# Substitutions in a minibinder against a gamma-glutamylcyclotransferase family protein

The target is a gamma-glutamylcyclotransferase family protein from Myxococcota.

Target sequence: MTGQKNAPTRRTASRSNPRAREVEPHTRVFVYGTLLAGERNHHLLEGARLVLEARTQPTFTLYDFGGFPGMVPGGDHAVPGEVYEVDEPALAAMDRLEGHPRFYQRTSIGLEDGTTVQAYVLRPDQVSHLPIIPSGSWRARYKGTPP

Starting binder sequence: QRRRRRRISLEEAIREHPEELSEEAAEFLRRHGAEPTKEEILNIIRALYNIAGSEEVSSAEEFLEFMREA

The predicted pose of the binder on its target:
Amino acid sequence: MTGQKNAPTRRTASRSNPRAREVEPHTRVFVYGTLLAGERNHHLLEGARLVLEARTQPTFTLYDFGGFPGMVPGGDHAVPGEVYEVDEPALAAMDRLEGHPRFYQRTSIGLEDGTTVQAYVLRPDQVSHLPIIPSGSWRARYKGTPP
Amino acid sequence: QRRRRRRISLEEAIREHPEELSEEAAEFLRRHGAEPTKEEILNIIRALYNIAGSEEVSSAEEFLEFMREA
């Protein structure tokens, strides 16, 4: 179960400056729930390069649907997760899994290091009936208060 | 006719189609890789009702159709 080291990617790493030339076919997506390494949906990222392990800015709240989490803008959680570089087919599969755009909204968020990535978030009205995960971490959902 | 109820209440929708709504929520959960529990089923029904538009919850039948497409 312990994750393997980053597998060699068969796709070219994004070395170009996408803003200055043309849009790269890869997107950086932050995952924090069932897509994490070792979690049940990680297979959708099998071919993607893990860029880094990171935390969001401490401006979110993580909620528990019982079998998967939802991250909502607002609050004080710095949600831990992983950033993957995904191609268009992988992004489409992730969008389908997450029910984007009807259920999760994929949008830009800030990480603690100041960089911006795509992530799947929910609105407050979608989660108003759910418990908060006190640790702010899906992997540590059975532990105490977040740091 | 359009001046009538724009949104059926969640309680009324569940009362009219309790088994079908539960099954659609269970299918939604399975599509998202989760094994449905009663608690998760109810959480999904509420979450989807909260994001549905007025026409999509104008009746229990419309809400059921919205859940099938989500």

All structures here are computer models, and their binding effects are predicted rather than measured.

1. The first mutant carries E56L, in a binder loop where the glutamate only grazes target R102. Predicted binding is essentially unchanged, and the starting binder remains the parent sequence. The leucine makes no persistent contact with the target, suggesting that this position contributes little.

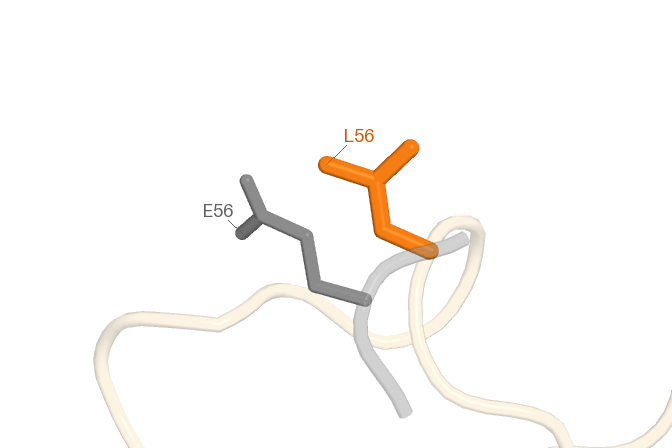
E56L, with the old binder overlaid on the new pose, the old side chain gray and the new one orange; target residues, otherwise blue, are too distant to appear. Dashes in these pictures mark polar contacts in a single prediction; the text follows the consensus of the predictions, so the two can differ.

2. In R31M+A47W, the binder's R31 (helix 2) starts out brushing target L97, while its A47 (helix 3) rests against target F65. The pair is predicted to impair binding and is dropped. The mutant has no reliable docking arrangement. Tryptophan may be too bulky for the space alanine occupies, but its effect cannot be separated from that of the methionine.

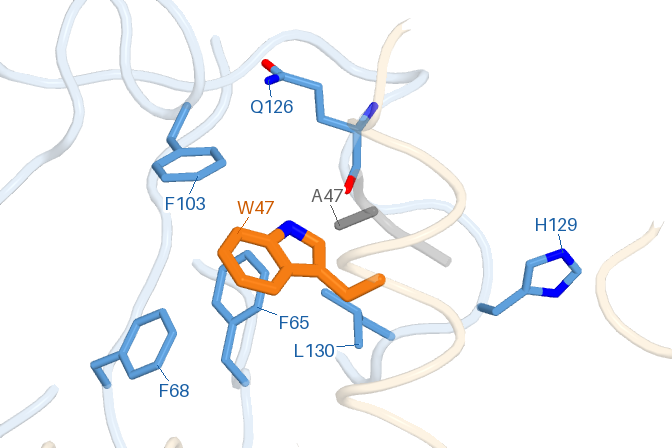
A47W among target F65, F68, F103, Q126, H129 and L130.

3. F28L replaces a helix 2 phenylalanine that lies against target F103. The modelled interaction is about as strong as before, so the parent sequence stands. Leucine still meets F103, and binder I44 and A47 pick up contacts with target F103 and Q126, respectively. A nonpolar side chain seems sufficient here, even without a ring.

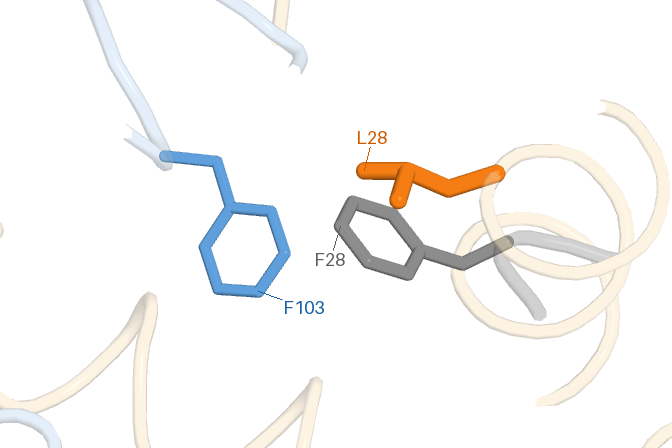
F28L beside target F103.

4. Binder R46, in helix 3, leans on target H129. The substitution R46K makes no appreciable difference to predicted binding and is not retained. Lysine lies against the same histidine, so arginine's guanidinium group appears dispensable.

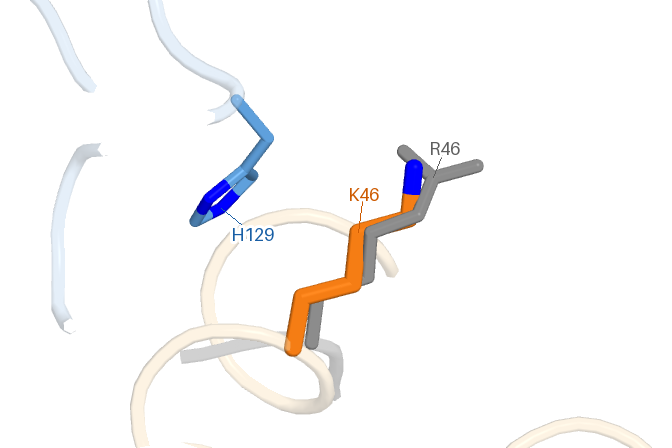
R46K beside target H129.

5. R46E+F63L reverses the charge next to target H129 and replaces a helix 4 phenylalanine that has no regular target contact. Predicted binding again holds level, and the parent sequence is kept. Binder E46 still touches H129, while L63 stays out of the interface. Since arginine, lysine and glutamate all make this contact, it probably depends more on their aliphatic stems than on charge.

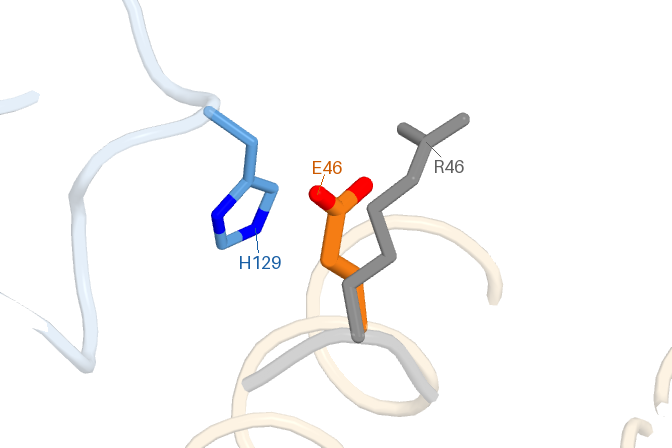
R46E beside target H129.

6. F66Y adds a hydroxyl to the helix 4 ring that packs against target R102. This is predicted to improve binding, and the mutant becomes the parent sequence. Tyrosine keeps the contact, and its electron-rich ring with a polar edge may be a better partner for arginine, although no hydrogen bond from the hydroxyl appears. Elsewhere, binder F28 replaces H32 against target E98, and binder R31 gains a hydrogen bond to the backbone of target R96, so a small repositioning may also contribute.

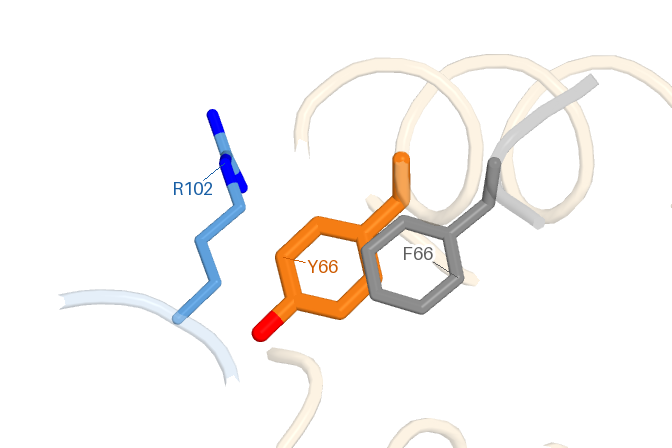
F66Y beside target R102.

7. H32K changes a well-connected residue in helix 2. The histidine touches target F68 and L97, hydrogen-bonds to E98 and the L97 backbone, and uses its own backbone to bond with target R40 and N41. The modelled interaction gets stronger, and K32 joins the parent sequence. Lysine gives up L97 but preserves the F68 contact and the bonds to R40 and N41, while forming a salt bridge with E98. Placing a full positive charge beside that carboxylate is the likely benefit.

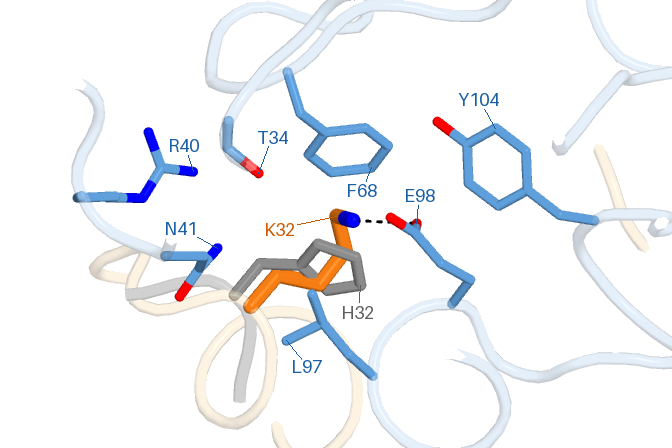
H32K with target R40, N41, F68, L97 and E98 among its neighbors.

8. G33Y+A70E alters the loop glycine after helix 2, which lightly touches target R40, and the binder's terminal alanine, which sits against target R102. The result is a large predicted loss, and neither substitution is kept. No dependable pose emerges. Glycine allows close approaches and backbone angles that other residues disfavor, so tyrosine may disrupt this loop, though A70E could share responsibility.

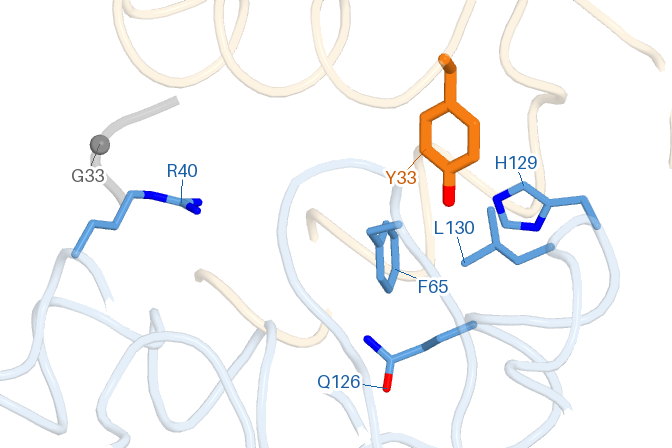
G33Y, with the mutant overlaid on the earlier design's pose, shown with target R40, F65, Q126, H129 and L130.

9. G33W+E40Q revisits the glycine near target R40 and changes binder E40, a helix 3 residue that skims target F65, G66 and G67. The pair is predicted to impair binding severely and is discarded. Again, the binder has no well-defined placement. A bulky aromatic residue at position 33 is common to this mutant and the previous one, making it the likeliest cause, although neither tests it alone.

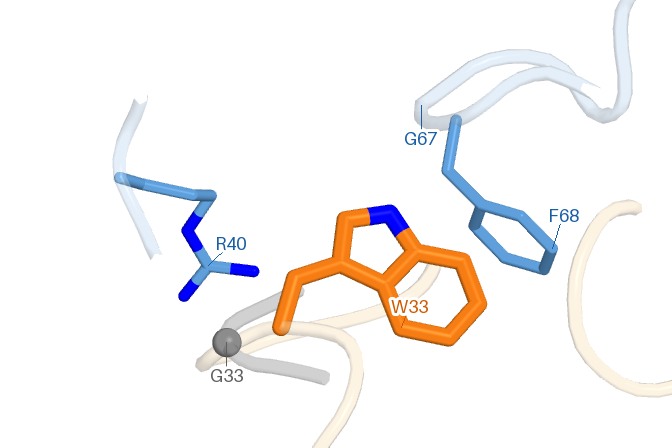
G33W near target R40, G67 and F68.

10. Binder L29, in helix 2, contacts target F68. With L29I, predicted binding hardly moves, and the parent sequence stays as it is. Isoleucine loses steady contact with F68, while binder E40 settles against target G66 and hydrogen-bonds to the G67 backbone. Either these changes offset each other or the leucine contact is a minor one.

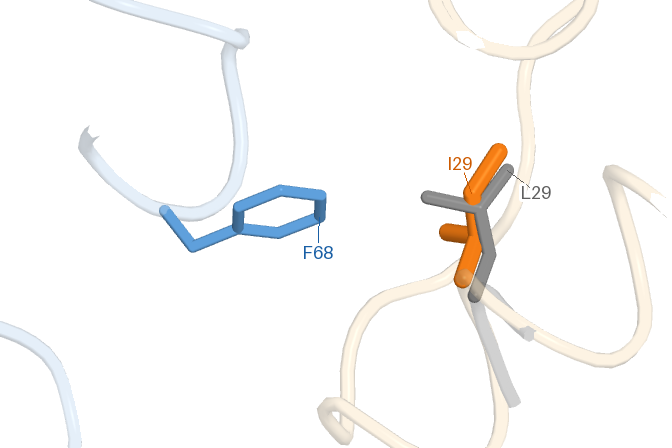
L29I near target F68.

11. Y66G removes the helix 4 side chain that rests on target R102. The modelled interaction gets weaker, so tyrosine is retained. Glycine has no lasting target contact, and binder N43 and N50 lose their hydrogen bonds to target H129 and D125. Binder E24 and L48 now reach R102, apparently without compensating. The missing ring is a plausible cause, and glycine may also loosen the helix.

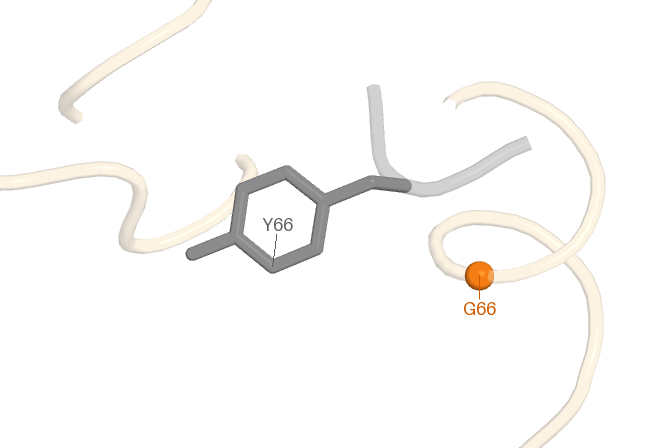
Y66G, with the old binder overlaid on the new pose and no target residue near enough to draw.

12. E40N shortens and neutralizes the helix 3 side chain that has only glancing contact with target F65, G66 and G67. This yields a predicted gain and is carried forward. Asparagine hydrogen-bonds to the backbone of target G66, and binder A34 comes to rest on target F68. Glycine-rich loops leave their backbone accessible, and a short amide probably suits this one better than a longer, charged side chain.

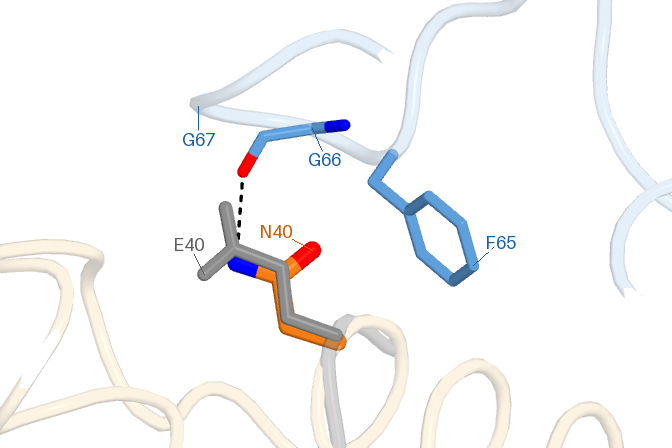
E40N beside target F65, G66 and G67.

13. E55D shortens an acidic residue in a binder loop that does not regularly touch the target. The substitution is neutral for predicted binding and is left out. Aspartate likewise stays clear of the target, so the difference in length probably has nothing to act on.

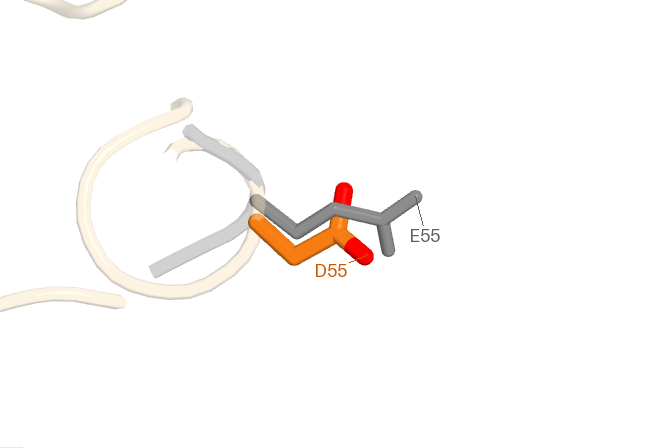
E55D, with no target residue close enough to show.

14. Binder E69, in helix 4, packs against target R102 and forms a salt bridge with it. E69D leaves the modelled interaction much as it was, and the parent sequence keeps glutamate. Aspartate preserves both the packing and the bridge, presumably because the flexible arginine can meet a carboxylate at either length.

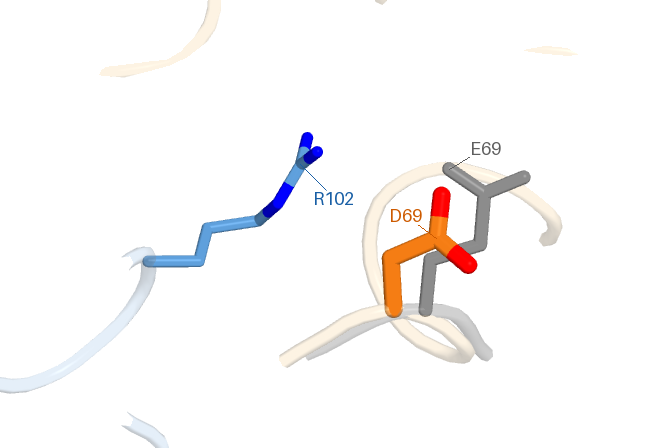
E69D beside target R102.

15. F28M+A47N changes two residues in the heart of the interface. Binder F28 touches target F68, E98 and F103, while binder A47 fits against target F65, F103 and Q126. A large predicted loss follows, and the mutant is set aside. Its position on the target is uncertain. The earlier tolerance of F28L casts suspicion on asparagine, which would put a larger, polar group between aromatic rings. Crowding would also fit the A47W result, but neither substitution at position 47 is isolated.

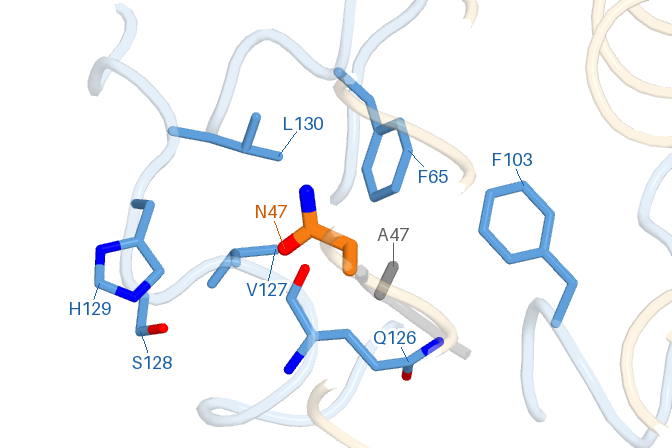
A47N among target F65, F103, Q126, H129 and L130.

16. L48F places an aromatic ring in helix 3, where leucine contacts target F103. It is predicted to improve binding and enters the parent sequence. Phenylalanine reaches both R102 and F103, and this broader packing probably explains the gain. Binder I51 also meets target Q105, and binder R31 is no longer close to the like charge of target R96, although binder N43 loses its hold on target H129.

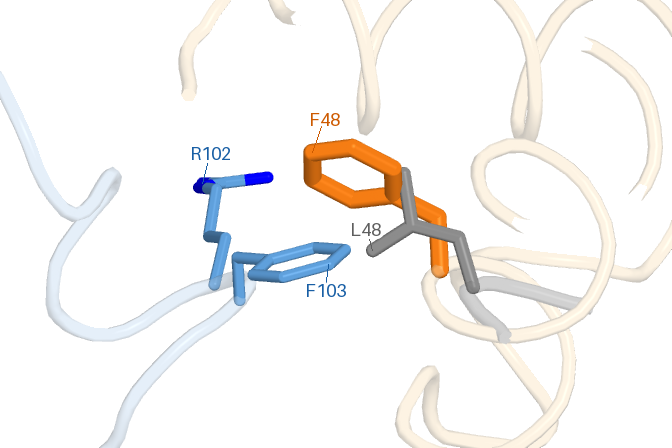
L48F beside target R102 and F103.

17. I44V+N50A trims two helix 3 side chains. Binder I44 packs against target F65, F68 and F103, and binder N50 touches target D125 and hydrogen-bonds to its backbone. The modelled interaction strengthens, and both substitutions are adopted. Valine keeps F65 and F103 but releases F68, while alanine gives up the hydrogen bond and lies against D125 and Q126. Smaller side chains might let the helix seat more comfortably, and alanine favors helices, but the contacts do not clearly explain the gain or show which substitution supplies it.

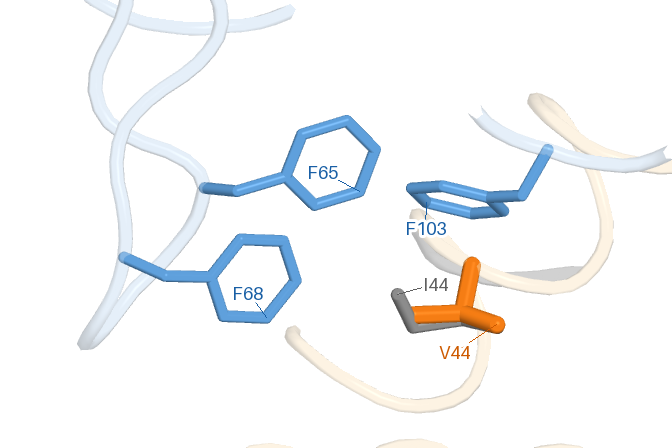
I44V with target F65, F68 and F103.

18. R3Y lies in the binder's N-terminal loop, where the arginine has no consistent target contact. Predicted binding is effectively the same, and the parent sequence is unchanged. Tyrosine also finds no partner on the target, as expected for a position outside the interface.

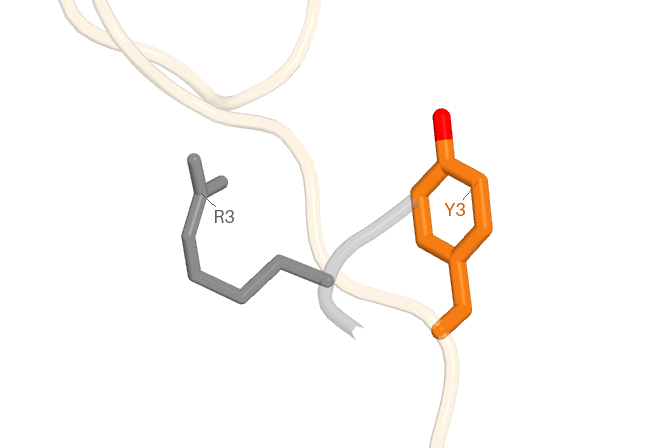
R3Y, with the old binder overlaid on the new pose and no target residue within drawing range.

The best design is therefore mutant 17, which carries H32K+E40N+I44V+L48F+N50A+F66Y. It is predicted to bind far better than the starting binder, and its interface is modelled with confidence.

Final binder sequence: QRRRRRRISLEEAIREHPEELSEEAAEFLRRKGAEPTKENILNVIRAFYAIAGSEEVSSAEEFLEYMREA

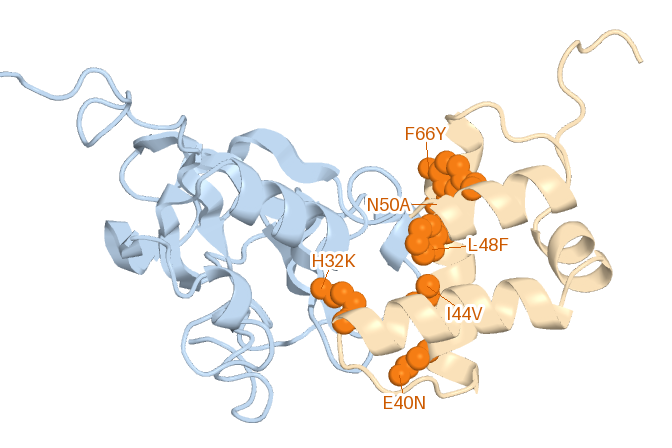
The whole final complex, with the target pale blue, the binder pale orange and the side chains that differ from the start as orange spheres.

The predictions favor a binder that covers the target's aromatic residues F65, F68 and F103 with well-fitted nonpolar side chains. Binder position 28 accepts phenylalanine or leucine, and position 48 prefers phenylalanine to leucine. Small residues fit at 44, 47 and 50, although the valine at 44 and alanine at 50 are supported only as a pair. Target R102 is best served by aromatic rings at binder positions 48 and 66, preferably tyrosine at 66, with either acidic residue at 69.

Around this core, the models favor lysine at binder position 32 to pair with target E98, and asparagine at 40 to bond with the backbone of target G66. Binder R31 and N43 add hydrogen bonds to the target's R96 backbone and H129, respectively. Charge at binder position 46 seems to matter little, as do the substitutions tried at 3, 55, 56 and 63. The predictions argue against stripping the ring from position 66 and, on the less direct evidence of paired substitutions, against bulky residues in place of G33 or larger ones in place of A47.